Fitting a nanobody to the strands and loops of a cupin

A surface that mixes charged side chains with small, nonpolar ones asks two things of a binder. Its polar groups need partners to replace the water they lose, while its alanines, glycines and prolines offer little beyond shape and backbone. This site on a cupin domain-containing protein from a Candidatus Rokubacteria bacterium posed both problems for a 124-residue nanobody. All structures and outcomes here were computed predictions, untested by experiment.

Target sequence: MRIRVKDHVKLQADRMARIALATTERAQLDLYCVAPGQAQRPHTHGNQDKIYYVLEGQGRFTVGAETQTLEAGDATVARAGVEHGLLNEGAAPLLVLVVVTPPPPHA

Starting nanobody: QVQLQESGGGLVQAGGSLRLSCTVSGRISIRDEEGWFRQAAGKGREFVAAMTGDGDRTYHTDSVKGRFTISKDSAKNTMYLQMNSLKPEDTAVYYCAHNARKPPYTEGIGKLNWGQGTQVTVSS

This is the structural model for those sequences.
């Protein structure tokens, strides 16, 4: 099955959109659509790894003690127990593919 | 230094159309981001539309999708926002913005290059 990620883009005024694209027993694939000025506040998931891959735009990503600007083609990994978040400080949307493994309980 | 000038705002009846222009002066890179934002009275600035890749990809916030279209004439260094099917809730000051891709990459939204804004008022 093919997923055309661009067909799922959703840009909301109030908060970033998180769209579950696919879920298996072992992983969930999400699309984050982060309009300029929107953020996912830093947080921790105890037993889940989260992989970020930037599709479009740029964002400020915090993983543990490290804060970096990532742009299209960049990836980073927040391992279980590591605090992580992101912020779009640009003038265009930040689109991020996200893999969470194992999937969240309410996937 | 990049400078931006908006024009084309005004008073329009609900259901009407306006086209905003944003002329950009200074050095522009293909990696730069350009967009439209708006600020209603007593509210913060919110994202409306943007383009990347010299206009190859465009994005619109959900509330304006299908009604507003961002475009660019690169020969004139001018970005446009075509606003159709206007509603009273579209009333706001509209700003164009530009994000130059330069180090340090930690610059925030407050560091964008902004125009001075153009008022759009949609009467019912």

At the start, the binder's E33, F37, A50 and L112 gathered around the target loop spanning G90 to A92. Binder R57 and Y59 met target E56, while binder R31 and R101 paired with target E71. Each variant was made from the best design so far, called the baseline, and compared with it. Below, target residues are labelled as such, and all others belong to the binder.

As a result of A97->L/Y105->G, predicted affinity decreased. In CDR3, the leucine settled against target A91, but F37 lost its contact there. Glycine gave up both the packing and the backbone hydrogen bond that Y105 had made with target T69, and these losses may have outweighed the gain.

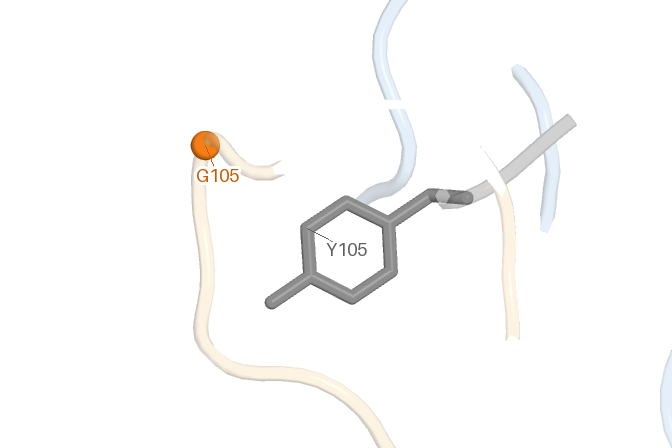
Y105->G, with the old binder overlaid on the new pose, the old side chain gray and the new residue orange; target residues, blue in other close-ups, are too distant to appear. Throughout, dashed lines are the polar contacts of just the one model drawn; the text follows the consensus of the predictions, so the two can differ.

In the model, R57->Y/T106->Y appeared to leave the nanobody far worse at binding. R57 in CDR2 had formed a salt bridge with target E56, and T106 in CDR3 had grazed target T69. The variant could not be placed reliably, so neither tyrosine could be singled out.

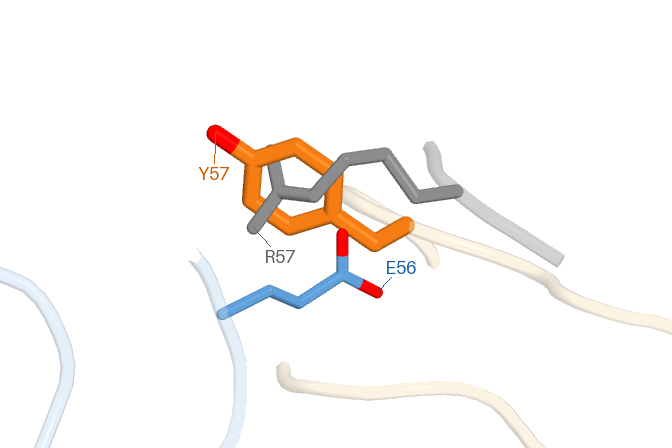
R57->Y beside target E56.

With G35->S/Y105->T, the nanobody was predicted to bind about as tightly as the baseline, which was retained. Serine in CDR1 nestled against target A91 and hydrogen-bonded to its backbone, while threonine only brushed target T69. P104 and I109 gained contacts with target E71 and Q58, respectively, and F37 lost target A91. Gains and losses seemed to cancel.

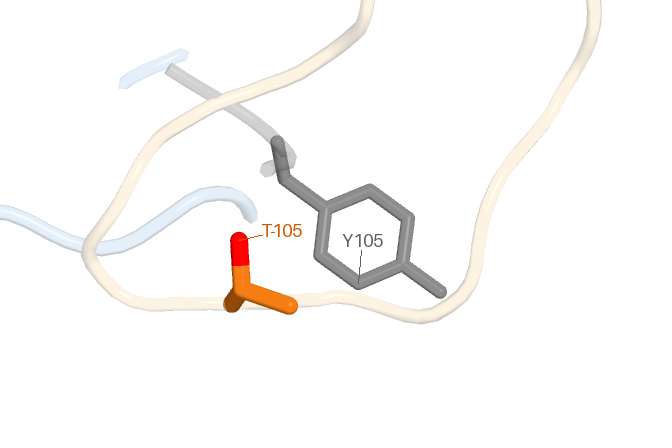
Y105->T, with the old binder overlaid on the new pose and no target residue near enough to draw.

Next came E33->T/R57->H, which greatly worsened predicted binding. E33 in CDR1 had rested against target A91 and A92 and hydrogen-bonded to the former's backbone. No dependable pose emerged, but threonine may have been too short to do the same, and the arginine facing target E56 was gone too.

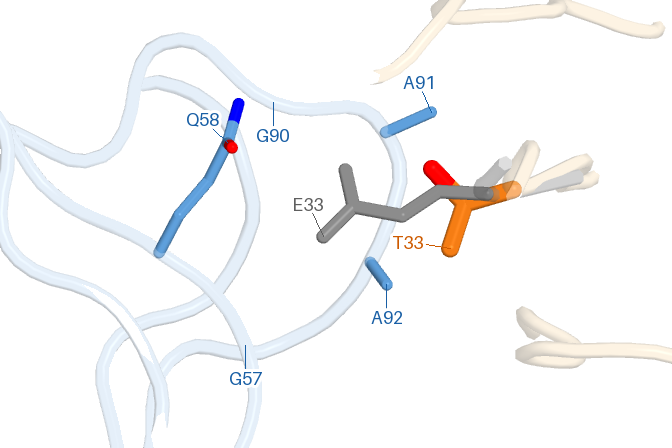
E33->T near target G57, Q58 and G90 to A92.

The binder was altered by R57->N/E107->K, and its modelled grip stayed about the same. Asparagine surrendered the salt bridge to target E56, lysine in CDR3 only skimmed target R60 and T67, and Y105 stopped leaning on target T69. The pair was not kept, but it suggested that this salt bridge was dispensable.

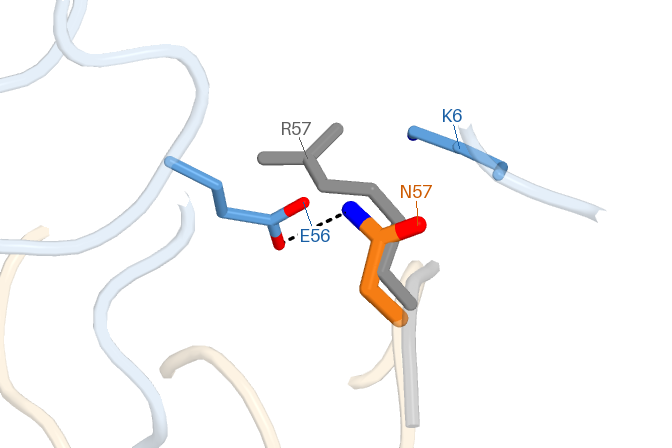
R57->N with target K6 and E56.

Swapped into the baseline, G35->R/I109->V severely impaired predicted binding and left the pose uncertain. G35 had lain just within reach of target A91, as had I109 of target E89. Trimming isoleucine to valine in CDR3 was a modest change, so crowding by the long arginine seemed the likelier cause.

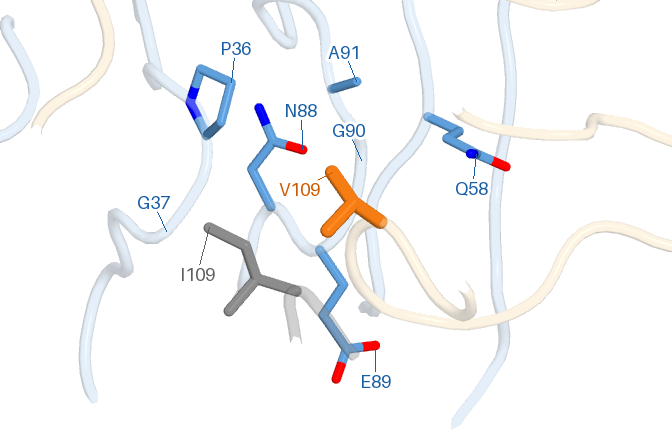
I109->V, overlaid on the earlier pose, with target residues including Q58, E89 and G90.

Following R31->T/E107->R, computed affinity fell. Threonine in CDR1 lost the salt bridge to target E71, and the new arginine found no lasting partner. Packing also lapsed between D62 and target L11, and between Y105 and target T69. A positive charge elsewhere apparently could not replace one with a partner.

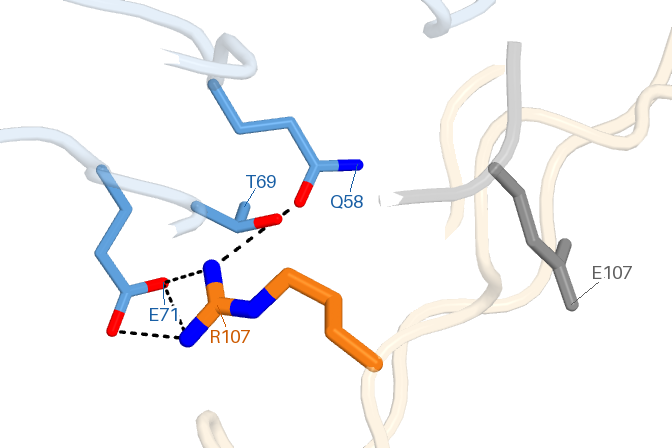
E107->R, with the old binder overlaid on the new pose, near target Q58, T69 and E71.

A50->F/T52->L appeared to make the modelled nanobody a much poorer binder. In CDR2, A50 had fitted against target A92, with T52 lightly touching target E56 and A92. No trustworthy arrangement was found, perhaps because larger side chains had no room at this close approach.

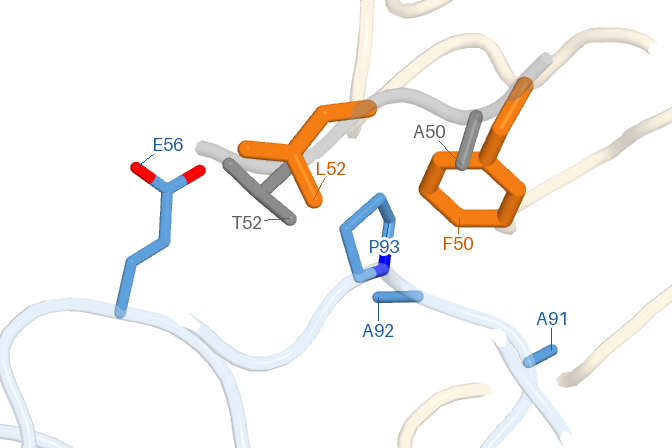
A50->F/T52->L beside target E56, A91, A92 and P93.

As for E33->A/N99->L, the prediction was far looser binding, with no settled pose. Alanine removed the side chain that had reached the backbone of target A91. Leucine replaced a polar CDR3 residue on the fringe of target Q58, G90 and A91. Together they may have left polar groups there without partners.

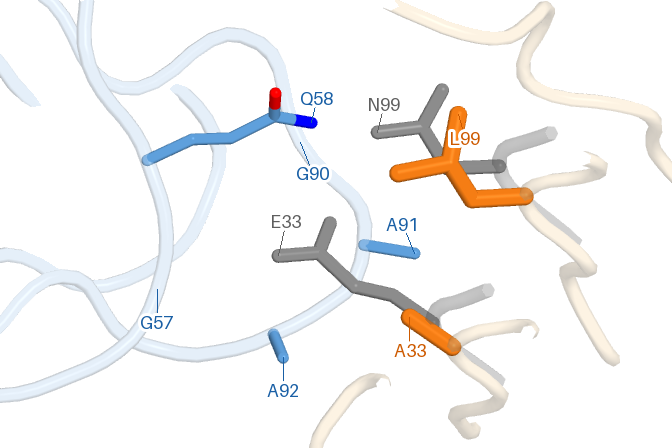
E33->A/N99->L, overlaid on the earlier pose, near target Q58 and G90 to A92.

Then came E34->Y/N99->W, which sharply worsened modelled binding. E34 in CDR1 and N99 had both made only glancing contact around target A91. Bulky rings might have crowded that loop or disturbed the nanobody's own shape, but the complex was too uncertain to tell.

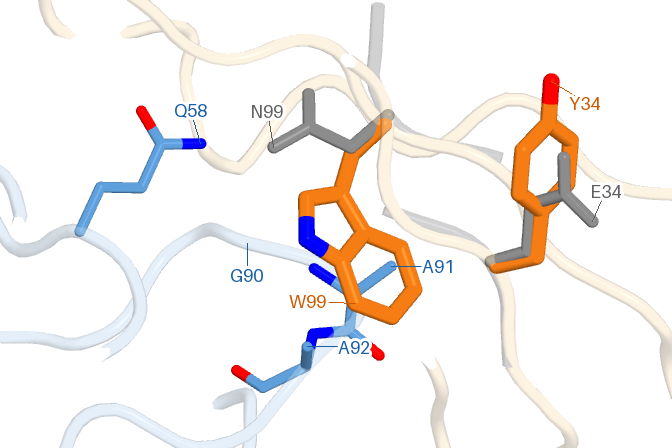
E34->Y/N99->W, overlaid on the earlier pose, near target Q58 and G90 to A92.

The nanobody received G35->Y/E107->H, and its predicted grip loosened greatly, leaving no credible placement. E107 had held no stable target contact. Tyrosine at position 35 echoed the arginine result, suggesting that the space beside target A91 could accept serine but nothing large.

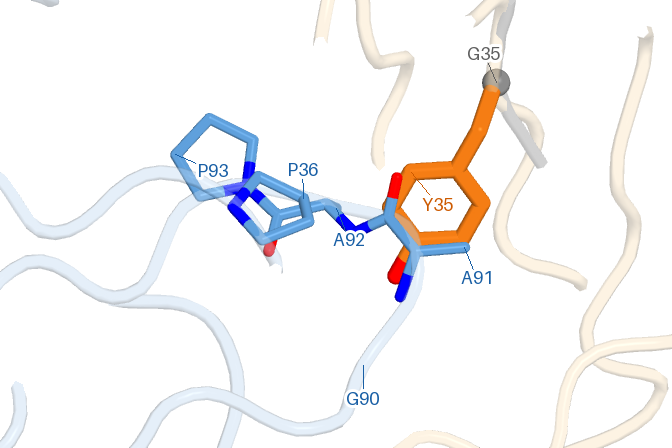
G35->Y, overlaid on the earlier pose, with target P36 and G90 to P93.

Introduced into the baseline, Y105->L/L112->A badly impaired computed binding. Leucine kept only a faint contact with target T69, where tyrosine had packed and made a backbone hydrogen bond. Alanine scarcely reached target G90 and A91, which L112 had covered. CDR3 thus seemed to lose support at separate points.

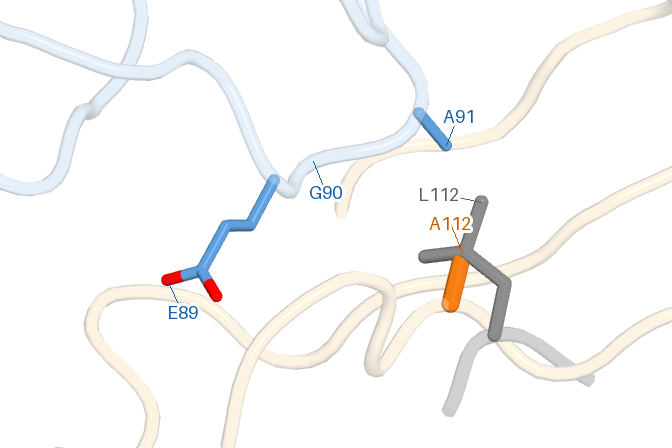
L112->A facing target E89, G90 and A91.

As a result of Y59->A/A97->S, predicted affinity dropped steeply and the pose became unreliable. Y59 in CDR2 had lain against target L11, E56, P93 and L95 while hydrogen-bonding to that glutamate. A97 had merely grazed target A91, making the missing tyrosine the more plausible cause.

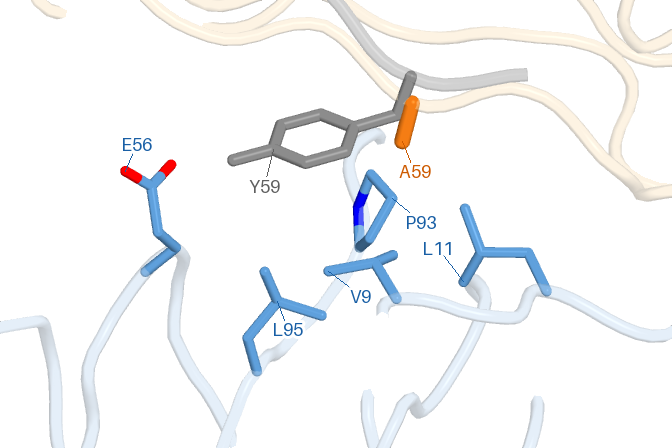
Y59->A, overlaid on the earlier pose, among target V9, L11, E56, P93 and L95.

In the model, N99->S/R101->G left the nanobody far worse at binding, with no clear docking position. Serine shortened a lightly engaged residue, while glycine removed the CDR3 side chain that had pressed against target Q58 and formed a salt bridge with target E71. The loop may also have become too flexible.

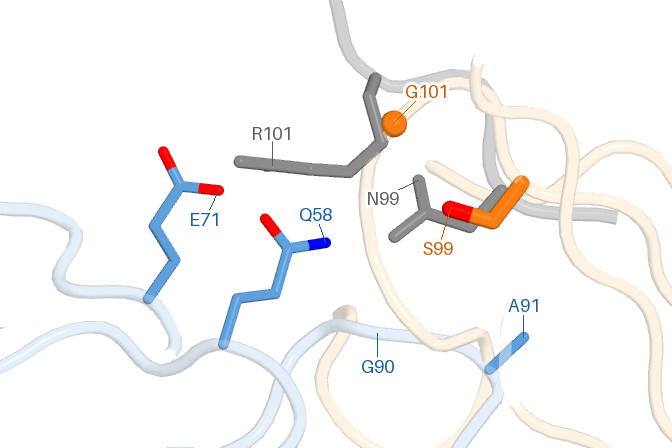
N99->S/R101->G, overlaid on the earlier pose, with target Q58, E71, G90 and A91.

With R101->H/T106->S, the nanobody was predicted to bind more tightly, and this variant became the baseline. Histidine stayed against target Q58 and exchanged the salt bridge to target E71 for a hydrogen bond. Position 106 went from brushing target T69 to a backbone hydrogen bond with it. Nearby, K102 gained a backbone hydrogen bond to target Q58, and Y105 shifted its packing to target Q68 while pairing backbone to backbone with target T69. Together, the substitutions seemed to seat CDR3 better along the target's strands.

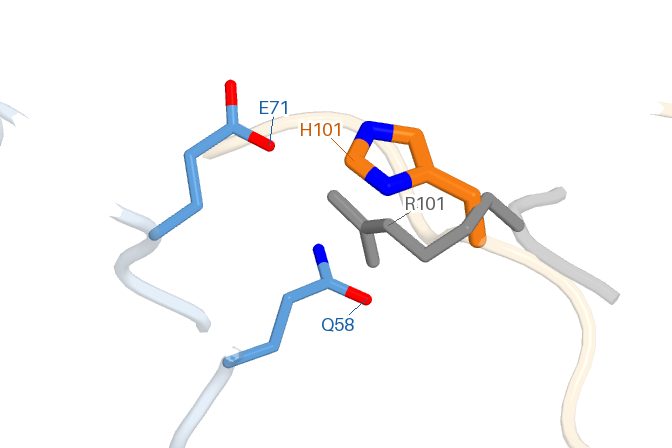
R101->H with target Q58 and E71.

A50->L/Y59->W, made on that new baseline, greatly worsened predicted binding. Both substitutions enlarged residues already in contact, A50 with target A92 and Y59 with the patch around target L11 and P93. Tryptophan also lacked tyrosine's hydroxyl for target E56. Without a reliable pose, crowding remained only a plausible explanation.

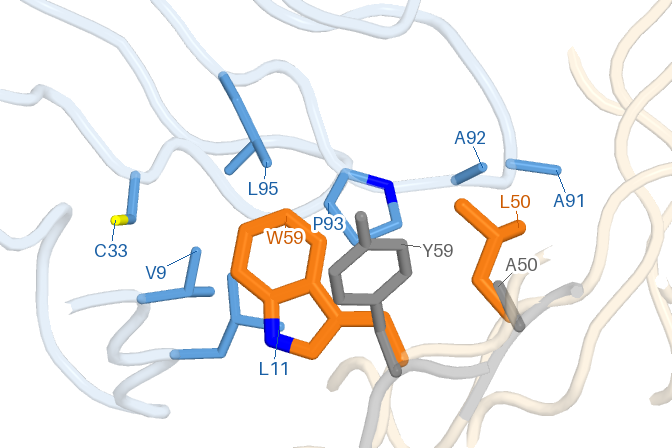
A50->L/Y59->W, overlaid on the earlier pose, with target residues including L11, A92, P93 and L95.

The binder was altered by K102->R/P104->S. Its modelled grip tightened, and both substitutions were kept. Arginine preserved the backbone hydrogen bond to target Q58 and added a hydrogen bond to target T69 and a salt bridge with target E89, though it approached the like charge of target R60. Serine hydrogen-bonded to target E71 and D74, which proline had hardly reached. An unfavorable approach between R57 and target K6 also disappeared. The new polar partnerships probably outweighed the added repulsion.

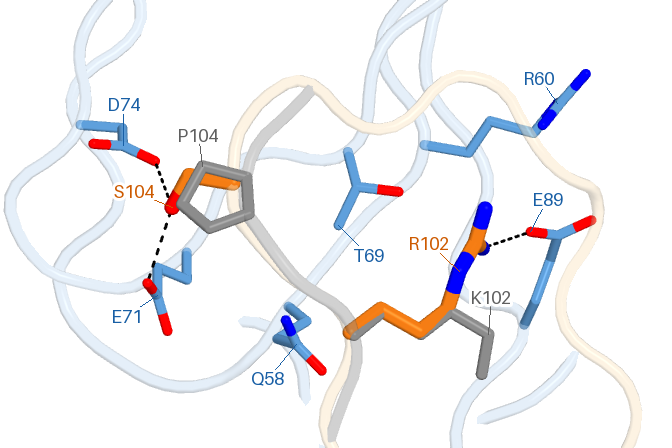
K102->R/P104->S among target Q58, R60, T69, E71, D74 and E89.

The best design overall carried R101->H/K102->R/P104->S/T106->S, all in CDR3. It was predicted to bind better than the starting nanobody, with a confidently modelled interface.

Final nanobody: QVQLQESGGGLVQAGGSLRLSCTVSGRISIRDEEGWFRQAAGKGREFVAAMTGDGDRTYHTDSVKGRFTISKDSAKNTMYLQMNSLKPEDTAVYYCAHNAHRPSYSEGIGKLNWGQGTQVTVSS

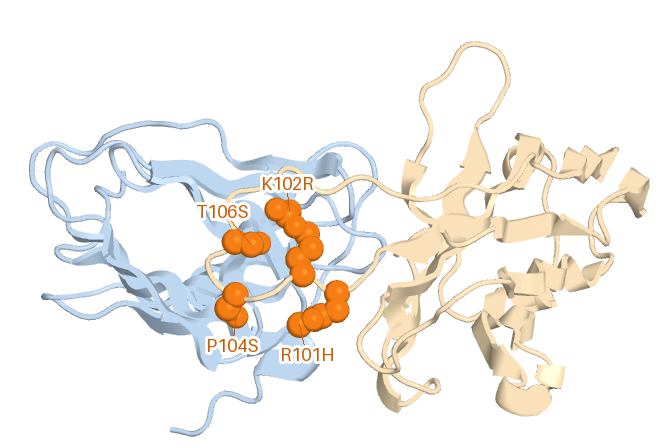
The final complex, with the target pale blue, the binder pale orange and side chains that differ from the start as orange spheres.

Because substitutions came in pairs, lessons about single positions remained inferences. Around the target's loops, the predictions favored the original close fit: glutamate at 33 for the backbone of target A91 and A92, leucine at 112 over target G90 and A91, and tyrosine at 59 spanning target L11, P93 and E56. Framework F37 and F47 supplied aromatic packing near target P36, and T61 and D62 held the backbone of target L11, although none of these framework residues was varied.

Along the strands, the predictions favored well-placed polar groups: R31 and H101 for target E71, R102 reaching target T69 and nearby E89, S104 for target E71 and D74, and backbone pairing of Y105 and S106 with target T69. They disfavored variants that put bulk at 35 or 50, replaced N99, or cut back the side chains at 31, 33, 59 or 112, as well as the one with glycine at 101. The preferred binder left room for the target's small loop residues and brought hydrogen-bonding partners to its strands.